The target is bacterial ferrous iron transport protein A.

Target sequence: METRTLDQVKKGNFITIMHLPSGTIKVQLIRIGISEGDKVLCLERLPGGTIVIQKNRQEIAIGYDLARQIKFTAH

Starting antibody Fv, numbered sequentially along each chain: VH: QITLKESGPTLVKPTQTLTLTCTFSGFSLTTKFVAVSWIRQPPGKALEWLASINGKDKKYNNPSLKSRLTVTKDTSKNQVVLTMTNMDPVDTATYYCARAENDVLSSHDFNVWGQGTLVTVSS VL: DIQMTQSPSSLSTSVGDRVTITCRASQGIDYNLAWYQQKPGKAPKLLIYAADILKSGVASRFSGSGSGTDFTFTISSLQPEDVATYFCQQGYNLPPTFGQGTKLEIK

The two are predicted to dock like this:
């Protein structure tokens, strides 16, 4: 099992969120429906490093500085 | 590298219409997660947000200036244009365009700014 | 409109000192608060967003904390290049609004 941070995800990959940064960031992400174990699709990588993921038909933007704190595994 | 630059007149007479152009590079304005915003700063005073337009043509104007502001974009030229009517000496300020990005935890973060252009409104 | 009030208005301190600036919102804004640095004649530079997320390329001596209405910006050890005006900005409601700024100087 290979674990990388979300800023490294490739467009088109299905991934599982493995680790969220501890503290208030984790609490905030869980409140808005992003949890460890979630399976998501990487839709796009934007200039500047922002990652767009799809979960439950919703598109979610994760900025570079947050993405590099989130670990995932590829399917 | 993402950059933005403001262009337009530096001197405007009272009652005239100001038109400013923001030309940007390093990104395309095509997604709902990215906007170009106009923000001004009167000399020695706080910043004031004016208007934004995102990649899906959603437009937002400051309610206090709503009737005076029009924001448009030309995606093929990487330009956003601000029009502000009925200029007054109190509108003298440095005008900036900035790239705004929405992320899952935050909205309206202005992460890259142009250098700004001083617009003076006087007779 | 949500009003952002900073304290203090200005601050003069020594290299190496810990600097603390506070920002209060007139209503709850959750964590949707950004901190900017602005040097004379220059555009603002985003340092921190979502109350405590440091932008890449920003020195680790800068930090932020808080939620709701009360927020704190900290420089752990002031450096000469940190002389600037600092201000907060809420993005919770339109219009996004900015604090009046805190001018930071070195003694």
């Amino acid at each position: 099992m290979e674990t990388r941070t979300l800023d490294q995800v490739k467009k088109g990959n299905f991934i599982t969120i493995m680790h969220l940064p501890s503290g208030t960031i984790k609490v905030q992400l869980i409140r808005i429906g992003i949890s460890e174990g979630d399976k998501v699709l990487c839709l796009e990588r934007l200039p500047g490093g922002t990652i767009v993921i799809q979960k439950n038909r919703q598109e979610i933007a994760i900025g570079y500085d947050l993405a590099r704190q989130i670990k995932f595994t590829a399917h | 590298q993402i950059t933005l630059k403001e262009s337009g007149p530096t001197l405007v007479k009272p009652t005239q219409t100001l038109t400013l152009t923001c030309t940007f590079s390093g990104f395309s304005l095509t997604t709902k997660f990215v906007a170009v915003s106009w923000i001004r700063q009167p000399p020695g005073k706080a910043l004031e947000w004016l208007a934004s337009i995102n990649g899906k043509d959603k437009k937002y104007n400051n309610p206090s200036l709503k009737s005076r502001l029009t924001v448009t974009k030309d995606t093929s030229k990487n330009q956003v244009v601000l029009t502000m009517t009925n200029m007054d000496p109190v509108d003298t300020a440095t005008y900036y365009c900035a790239r705004a990005e929405n992320d899952v935890l935050s909205s309206h973060d202005f992460n890259v700014w142009g250098q700004g252009t001083l617009v003076t409104v006087s007779s | 409109d949500i009003q952002m009030t900073q304290s203090p208005s200005s601050l003069s301190t020594s290299v190496g000192d810990r600097v603390t600036i506070t920002c209060r919102a007139s209503q709850g804004i959750d964590y949707n608060l950004a901190w900017y640095q602005q040097k004379p004649g220059k555009a603002p530079k985003l340092l921190i967003y979502a109350a405590d997320i440091l932008k890449s390329g920003v020195a680790s001596r800068f930090s932020g904390s808080g939620s709701g209405t009360d927020f704190t910006f900290t420089i752990s050890s002031l450096q000469p290049e940190d002389v600037a005006t600092y201000f907060c900005q809420q993005g919770y409601n339109l219009p996004p609004t900015f604090g009046q700024g805190t001018k930071l100087e070195i003694k």

All structures and binding changes here are computed predictions, not laboratory measurements.

The first mutant combines heavy F33K with light K55Y and is expected to hurt binding badly. In the starting design, heavy F33 in CDR-H1 rests on target strand residues V52, E59 and A61, while light K55 in CDR-L2 forms a salt bridge with target D65. The mutant has no reliable pose. Losing either the ring or the charge pair could matter, but their effects cannot be separated.

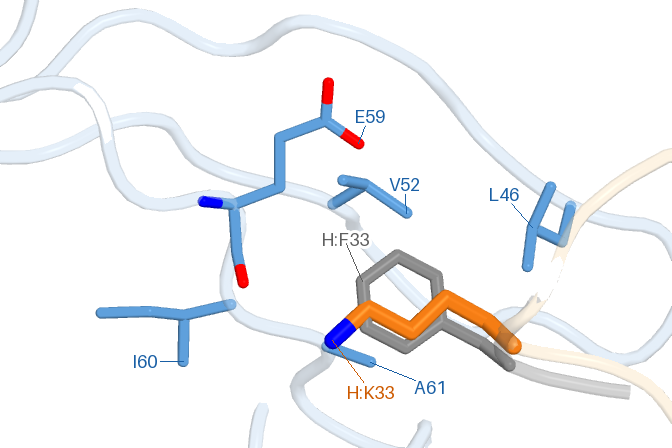
Heavy F33K is laid onto the earlier pose near target V52, E59 and A61, with the old side chain gray, the new one orange and target residues blue. The close-ups each come from a single predicted structure, whose polar contacts are dashed; only those that persist from model to model count as bonds in the text.

Heavy V104A with light Y31N is also expected to hurt badly. Heavy V104 in CDR-H3 sits against target I32 and I60 and shares a backbone hydrogen bond with target A61. Light Y31 in CDR-L1 covers target T24 and Q28. Both replacements offer less packing surface, a plausible cause, though the complex is too uncertain to show what they touch.

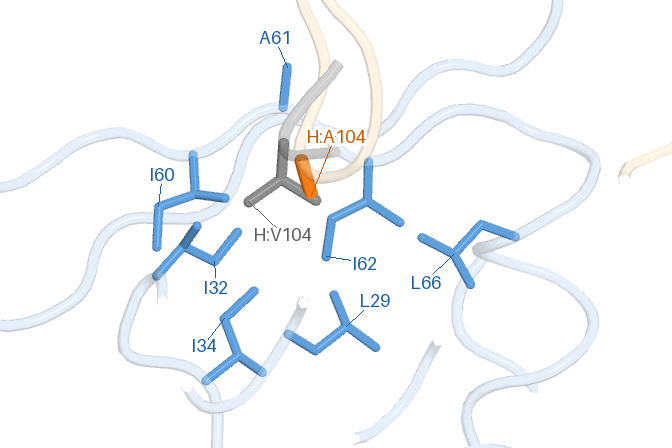
Heavy V104A is shown with target I32, I60 and A61.

On its own, light Y31W is expected to hurt. Tyrosine lies against both T24 and Q28 on a target helix, whereas tryptophan keeps only Q28. The larger ring may fit this surface less well.

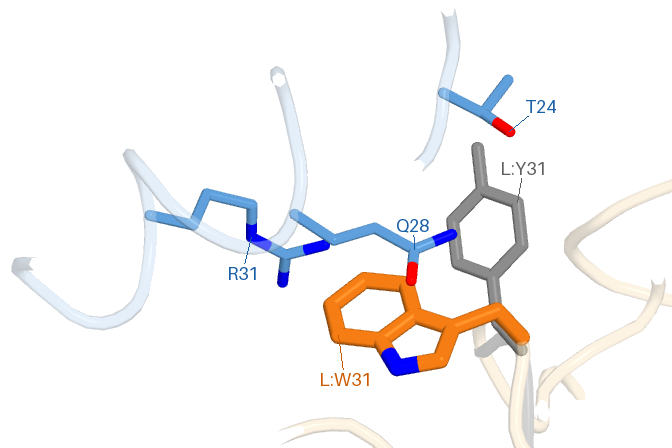
Light Y31W is shown with target T24, Q28 and R31.

Heavy L105F, in CDR-H3, is expected to hurt as well. The leucine nestles among target Q28, L29 and L66, and the phenylalanine mutant cannot be placed with confidence. A rigid ring may be too bulky for that space.

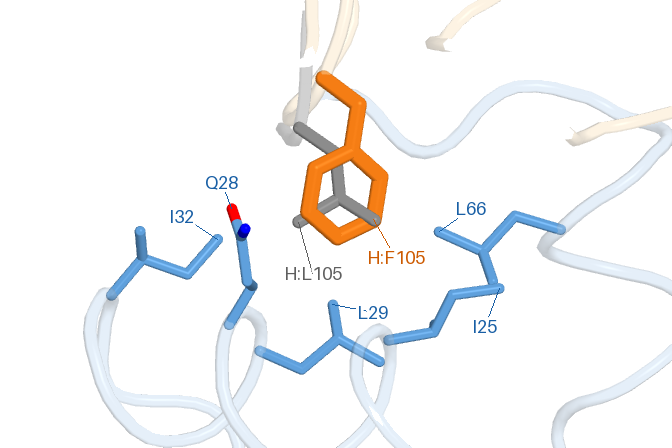
Heavy L105F appears among target Q28, L29 and L66.

In the same loop, heavy D103L is expected to help. The aspartate's hydrogen bond to the backbone of target G63 gives way to leucine packing against target A61 and G63, which suggests that this patch suits a nonpolar side chain. Elsewhere, heavy V104 reaches target L29, and light Y49 gains packing and a hydrogen bond with target D65. Heavy E101 loses its packing against target T50, as does light K55 against target D65. This mutant replaces the starting design as the running best.

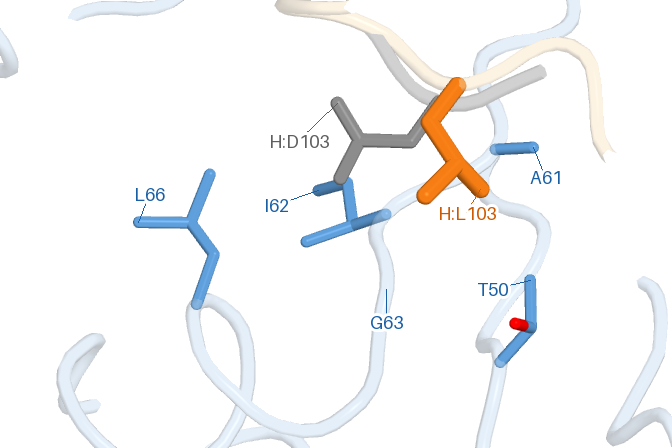
Heavy D103L is shown with target A61 and G63.

Heavy F33S is expected to hurt severely. The ring's contacts with target V52, E59 and A61 shrink to a graze of L46 and A61, and heavy T31 loses its hold on target L46. Serine is probably too small to cover this strand surface.

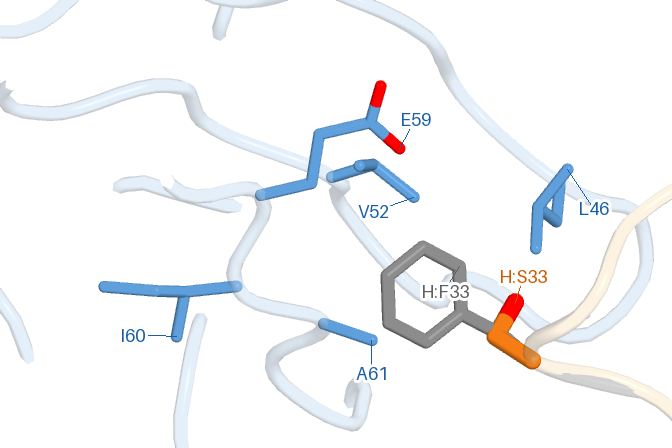
Heavy F33S appears beside target L46, V52, E59 and A61.

Lengthening an acidic side chain in CDR-L2, light D52E is expected to help. Although the aspartate hydrogen-bonds to target T24 in the starting design, it only brushes T24 and I25 in the running best. Glutamate makes that hydrogen bond and packs against target I25, probably because its extra methylene adds reach. The mutation is carried forward.

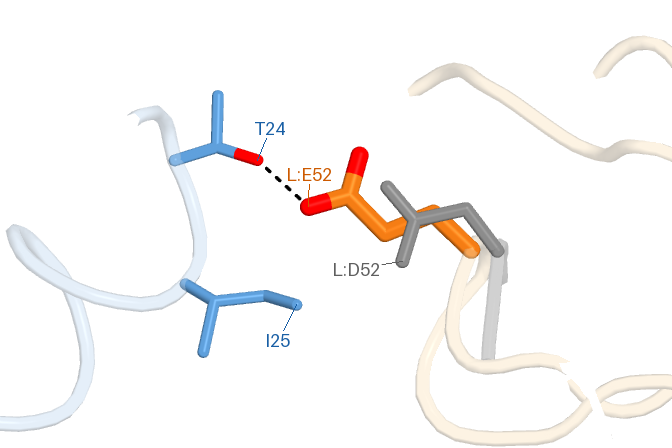
Light D52E is shown with target T24 and I25.

Light L94F is expected to make little difference. Neither side chain at this CDR-L3 position keeps a contact with the target, and the leucine stays.

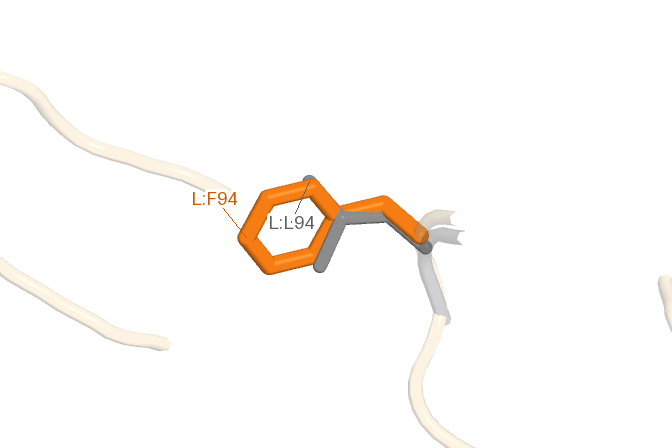
Light L94F is shown with no target residue close enough to draw.

Little change is expected from light K55R either. In the running best, lysine lies against target D65 and forms a salt bridge with it, while arginine scarcely reaches it. That interaction may therefore contribute little. The lysine is retained.

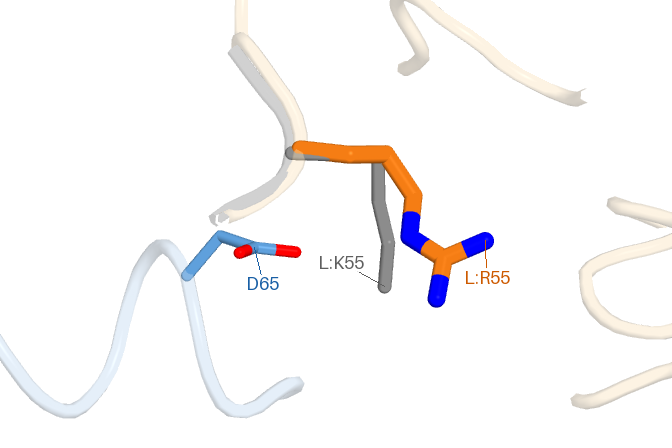
Light K55R appears beside target D65.

Heavy V104P is expected to hurt greatly. Valine now contacts target L29, I32, I60 and I62 and still hydrogen-bonds through its backbone to target A61. Proline keeps only the I32 contact. Heavy L103 also loses target G63, although heavy L105 picks up target I32. Proline lacks an amide hydrogen and restricts the backbone, so it probably disrupts both the pairing with the target strand and the hydrophobic fit.

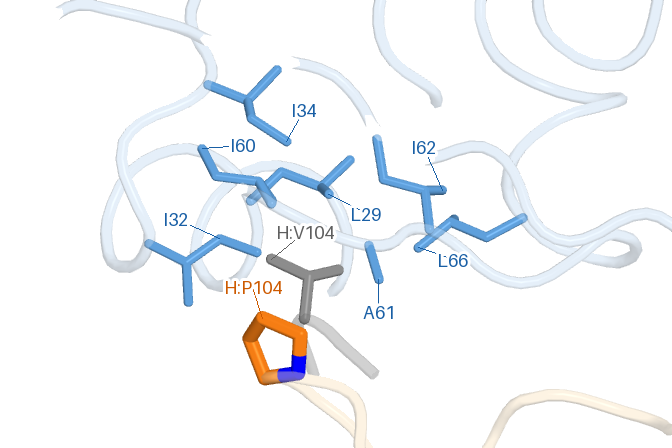
Heavy V104P is shown among target L29, I32, I60, A61 and I62.

Further along CDR-H3, heavy D109I is expected to help. Neither residue touches the target consistently, so the contacts do not explain the gain. An effect on the loop's shape is one possibility. The mutation joins the running best.

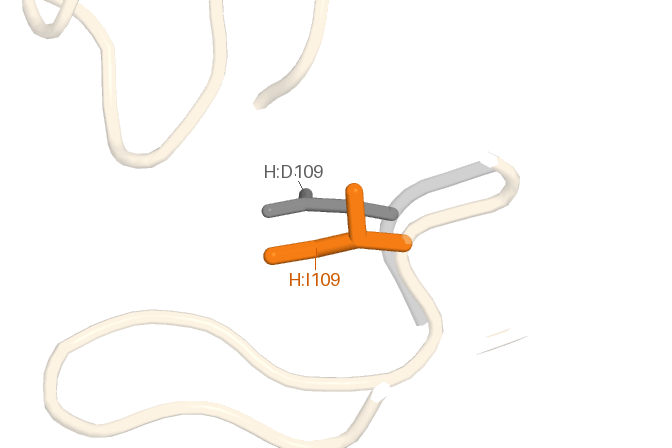
Heavy D109I is shown with no target residue close enough to draw.

The reversion light E52D is expected to hurt. The hydrogen bond to target T24 and the packing against target I25 both dwindle to glancing contact. This supports the inference that reach matters here, since the charge is unchanged. Glutamate stays.

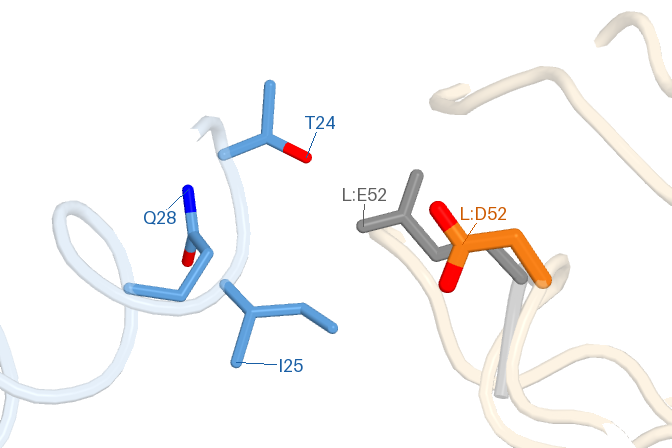
Light E52D appears with target T24, I25 and Q28.

Adding a hydroxyl through heavy F33Y is expected to hurt. Tyrosine keeps the contacts with target V52, E59 and A61, adds target L46 and hydrogen-bonds to target E59, which also gains a salt bridge from heavy K32. These added contacts do not explain the result. The cost of partly burying a polar group might outweigh them, and phenylalanine is retained.

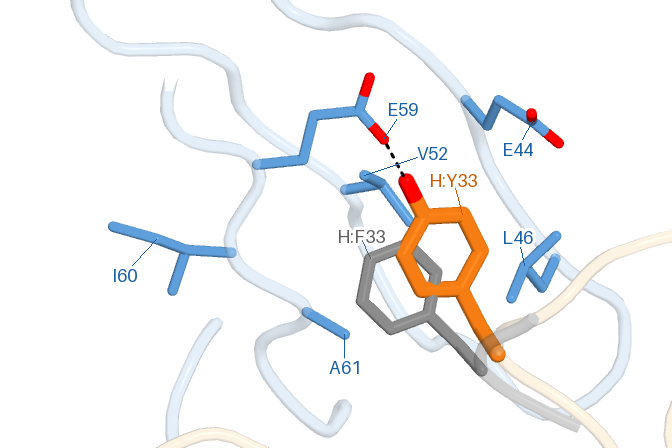
Heavy F33Y is shown with target L46, V52, E59 and A61.

Heavy G26V, in CDR-H1, is expected to leave binding about the same. Glycine and valine both merely skim target P47. A salt bridge appears between light D30 and target R31 without evident benefit, and the mutation is not kept.

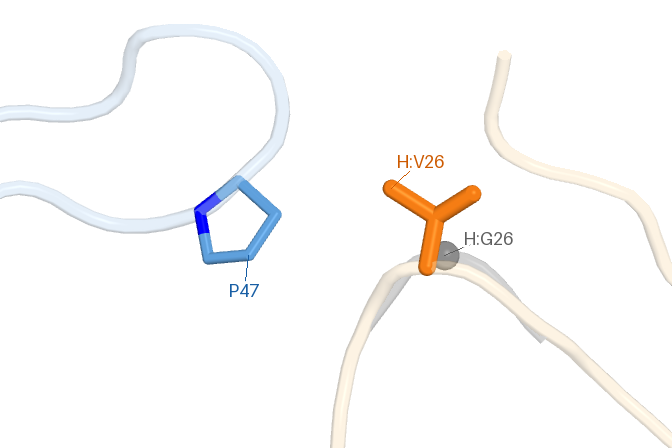
Heavy G26V appears beside target P47.

Together, heavy S107G and light Y31L are expected to help. Light Y31 rests only on target Q28 in the running best, whereas leucine meets target T24, I25 and Q28. Heavy position 107, in CDR-H3, has no lasting target contact before or after. Elsewhere, heavy L105 gains target I25 and light Y49 hydrogen-bonds to the backbone of target D65, while light K55 loses its salt bridge to that residue. Leucine may fit the helix better than a ring does, and glycine may let the loop settle, but neither mutation is tested alone. Both are carried forward.

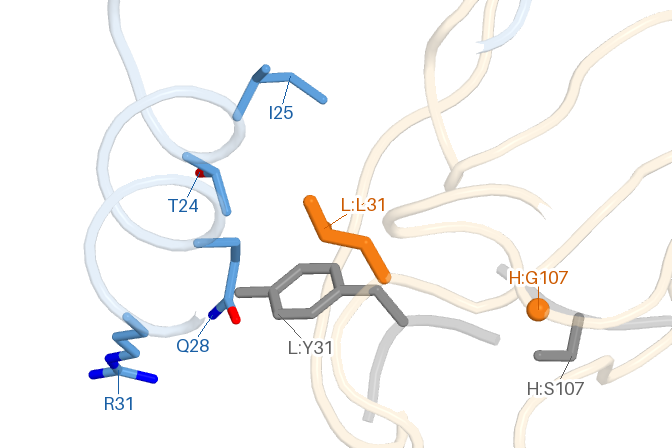
Light Y31L and heavy S107G are shown with target T24, I25 and Q28.

No appreciable change is expected from heavy K56R with light P96L. These positions, in CDR-H2 and CDR-L3, make no consistent target contact in either form, so the running best stands.

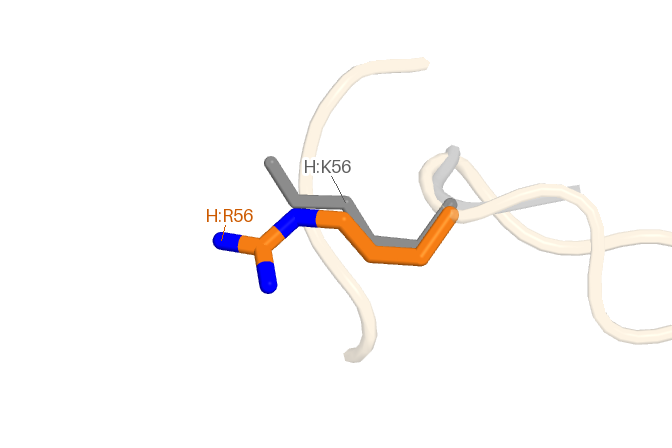
Heavy K56R is shown with no target residue close enough to draw.

The overall best design carries heavy D103L, S107G and D109I with light Y31L and D52E. It has a confidently modelled interface and is predicted to bind far better than the starting design.

Final sequence: VH: QITLKESGPTLVKPTQTLTLTCTFSGFSLTTKFVAVSWIRQPPGKALEWLASINGKDKKYNNPSLKSRLTVTKDTSKNQVVLTMTNMDPVDTATYYCARAENLVLSGHIFNVWGQGTLVTVSS VL: DIQMTQSPSSLSTSVGDRVTITCRASQGIDLNLAWYQQKPGKAPKLLIYAAEILKSGVASRFSGSGSGTDFTFTISSLQPEDVATYFCQQGYNLPPTFGQGTKLEIK

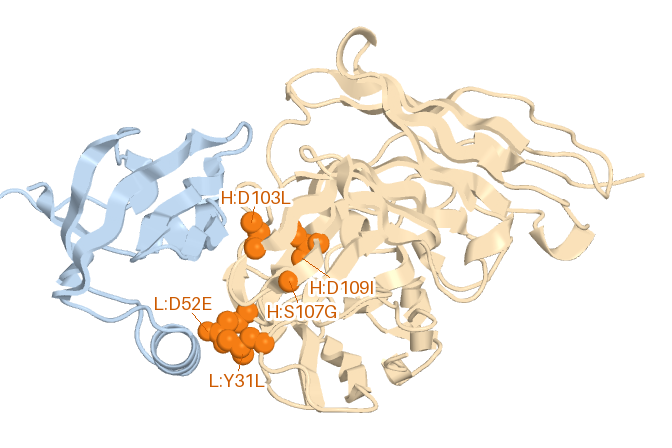
The final complex is shown with the target pale blue, the binder pale orange and the side chains that differ from the start as orange spheres.

The predictions favor a binder with an aliphatic CDR-H3 tip that spans the target's helical and strand surfaces. Leucine at heavy 103 covers target A61 and G63. Valine at heavy 104 sits among target L29, I32, I60 and I62, with its backbone bonded to target A61. Leucine at heavy 105 meets target I25, Q28 and L29. Beside them, phenylalanine is the preferred residue of those tried at heavy 33, covering target V52 and E59 through A61. Heavy I2, F27, T31 and R99 hold target L46 and P47, and heavy E101 hydrogen-bonds to target T50, though these positions remain untested.

On the light chain, the predictions favor the reach of glutamate at position 52, which keeps its packing against target I25 in the final design, though not its hydrogen bond to target T24. Leucine at light 31 is favored in combination with glycine at heavy 107, and isoleucine at heavy 109 is favored without a steady contact. Light Y49, I53 and S56 engage target D65, whose salt bridge with light K55 appears dispensable.

The changes to avoid, on these predictions, are proline at heavy 104, serine or tyrosine at heavy 33, phenylalanine at heavy 105, tryptophan at light 31 and the shorter aspartate at light 52. Heavy F33K with light K55Y and heavy V104A with light Y31N are disfavored as pairs. Overall, close nonpolar fit is a better guide to predicted binding at this site than added salt bridges.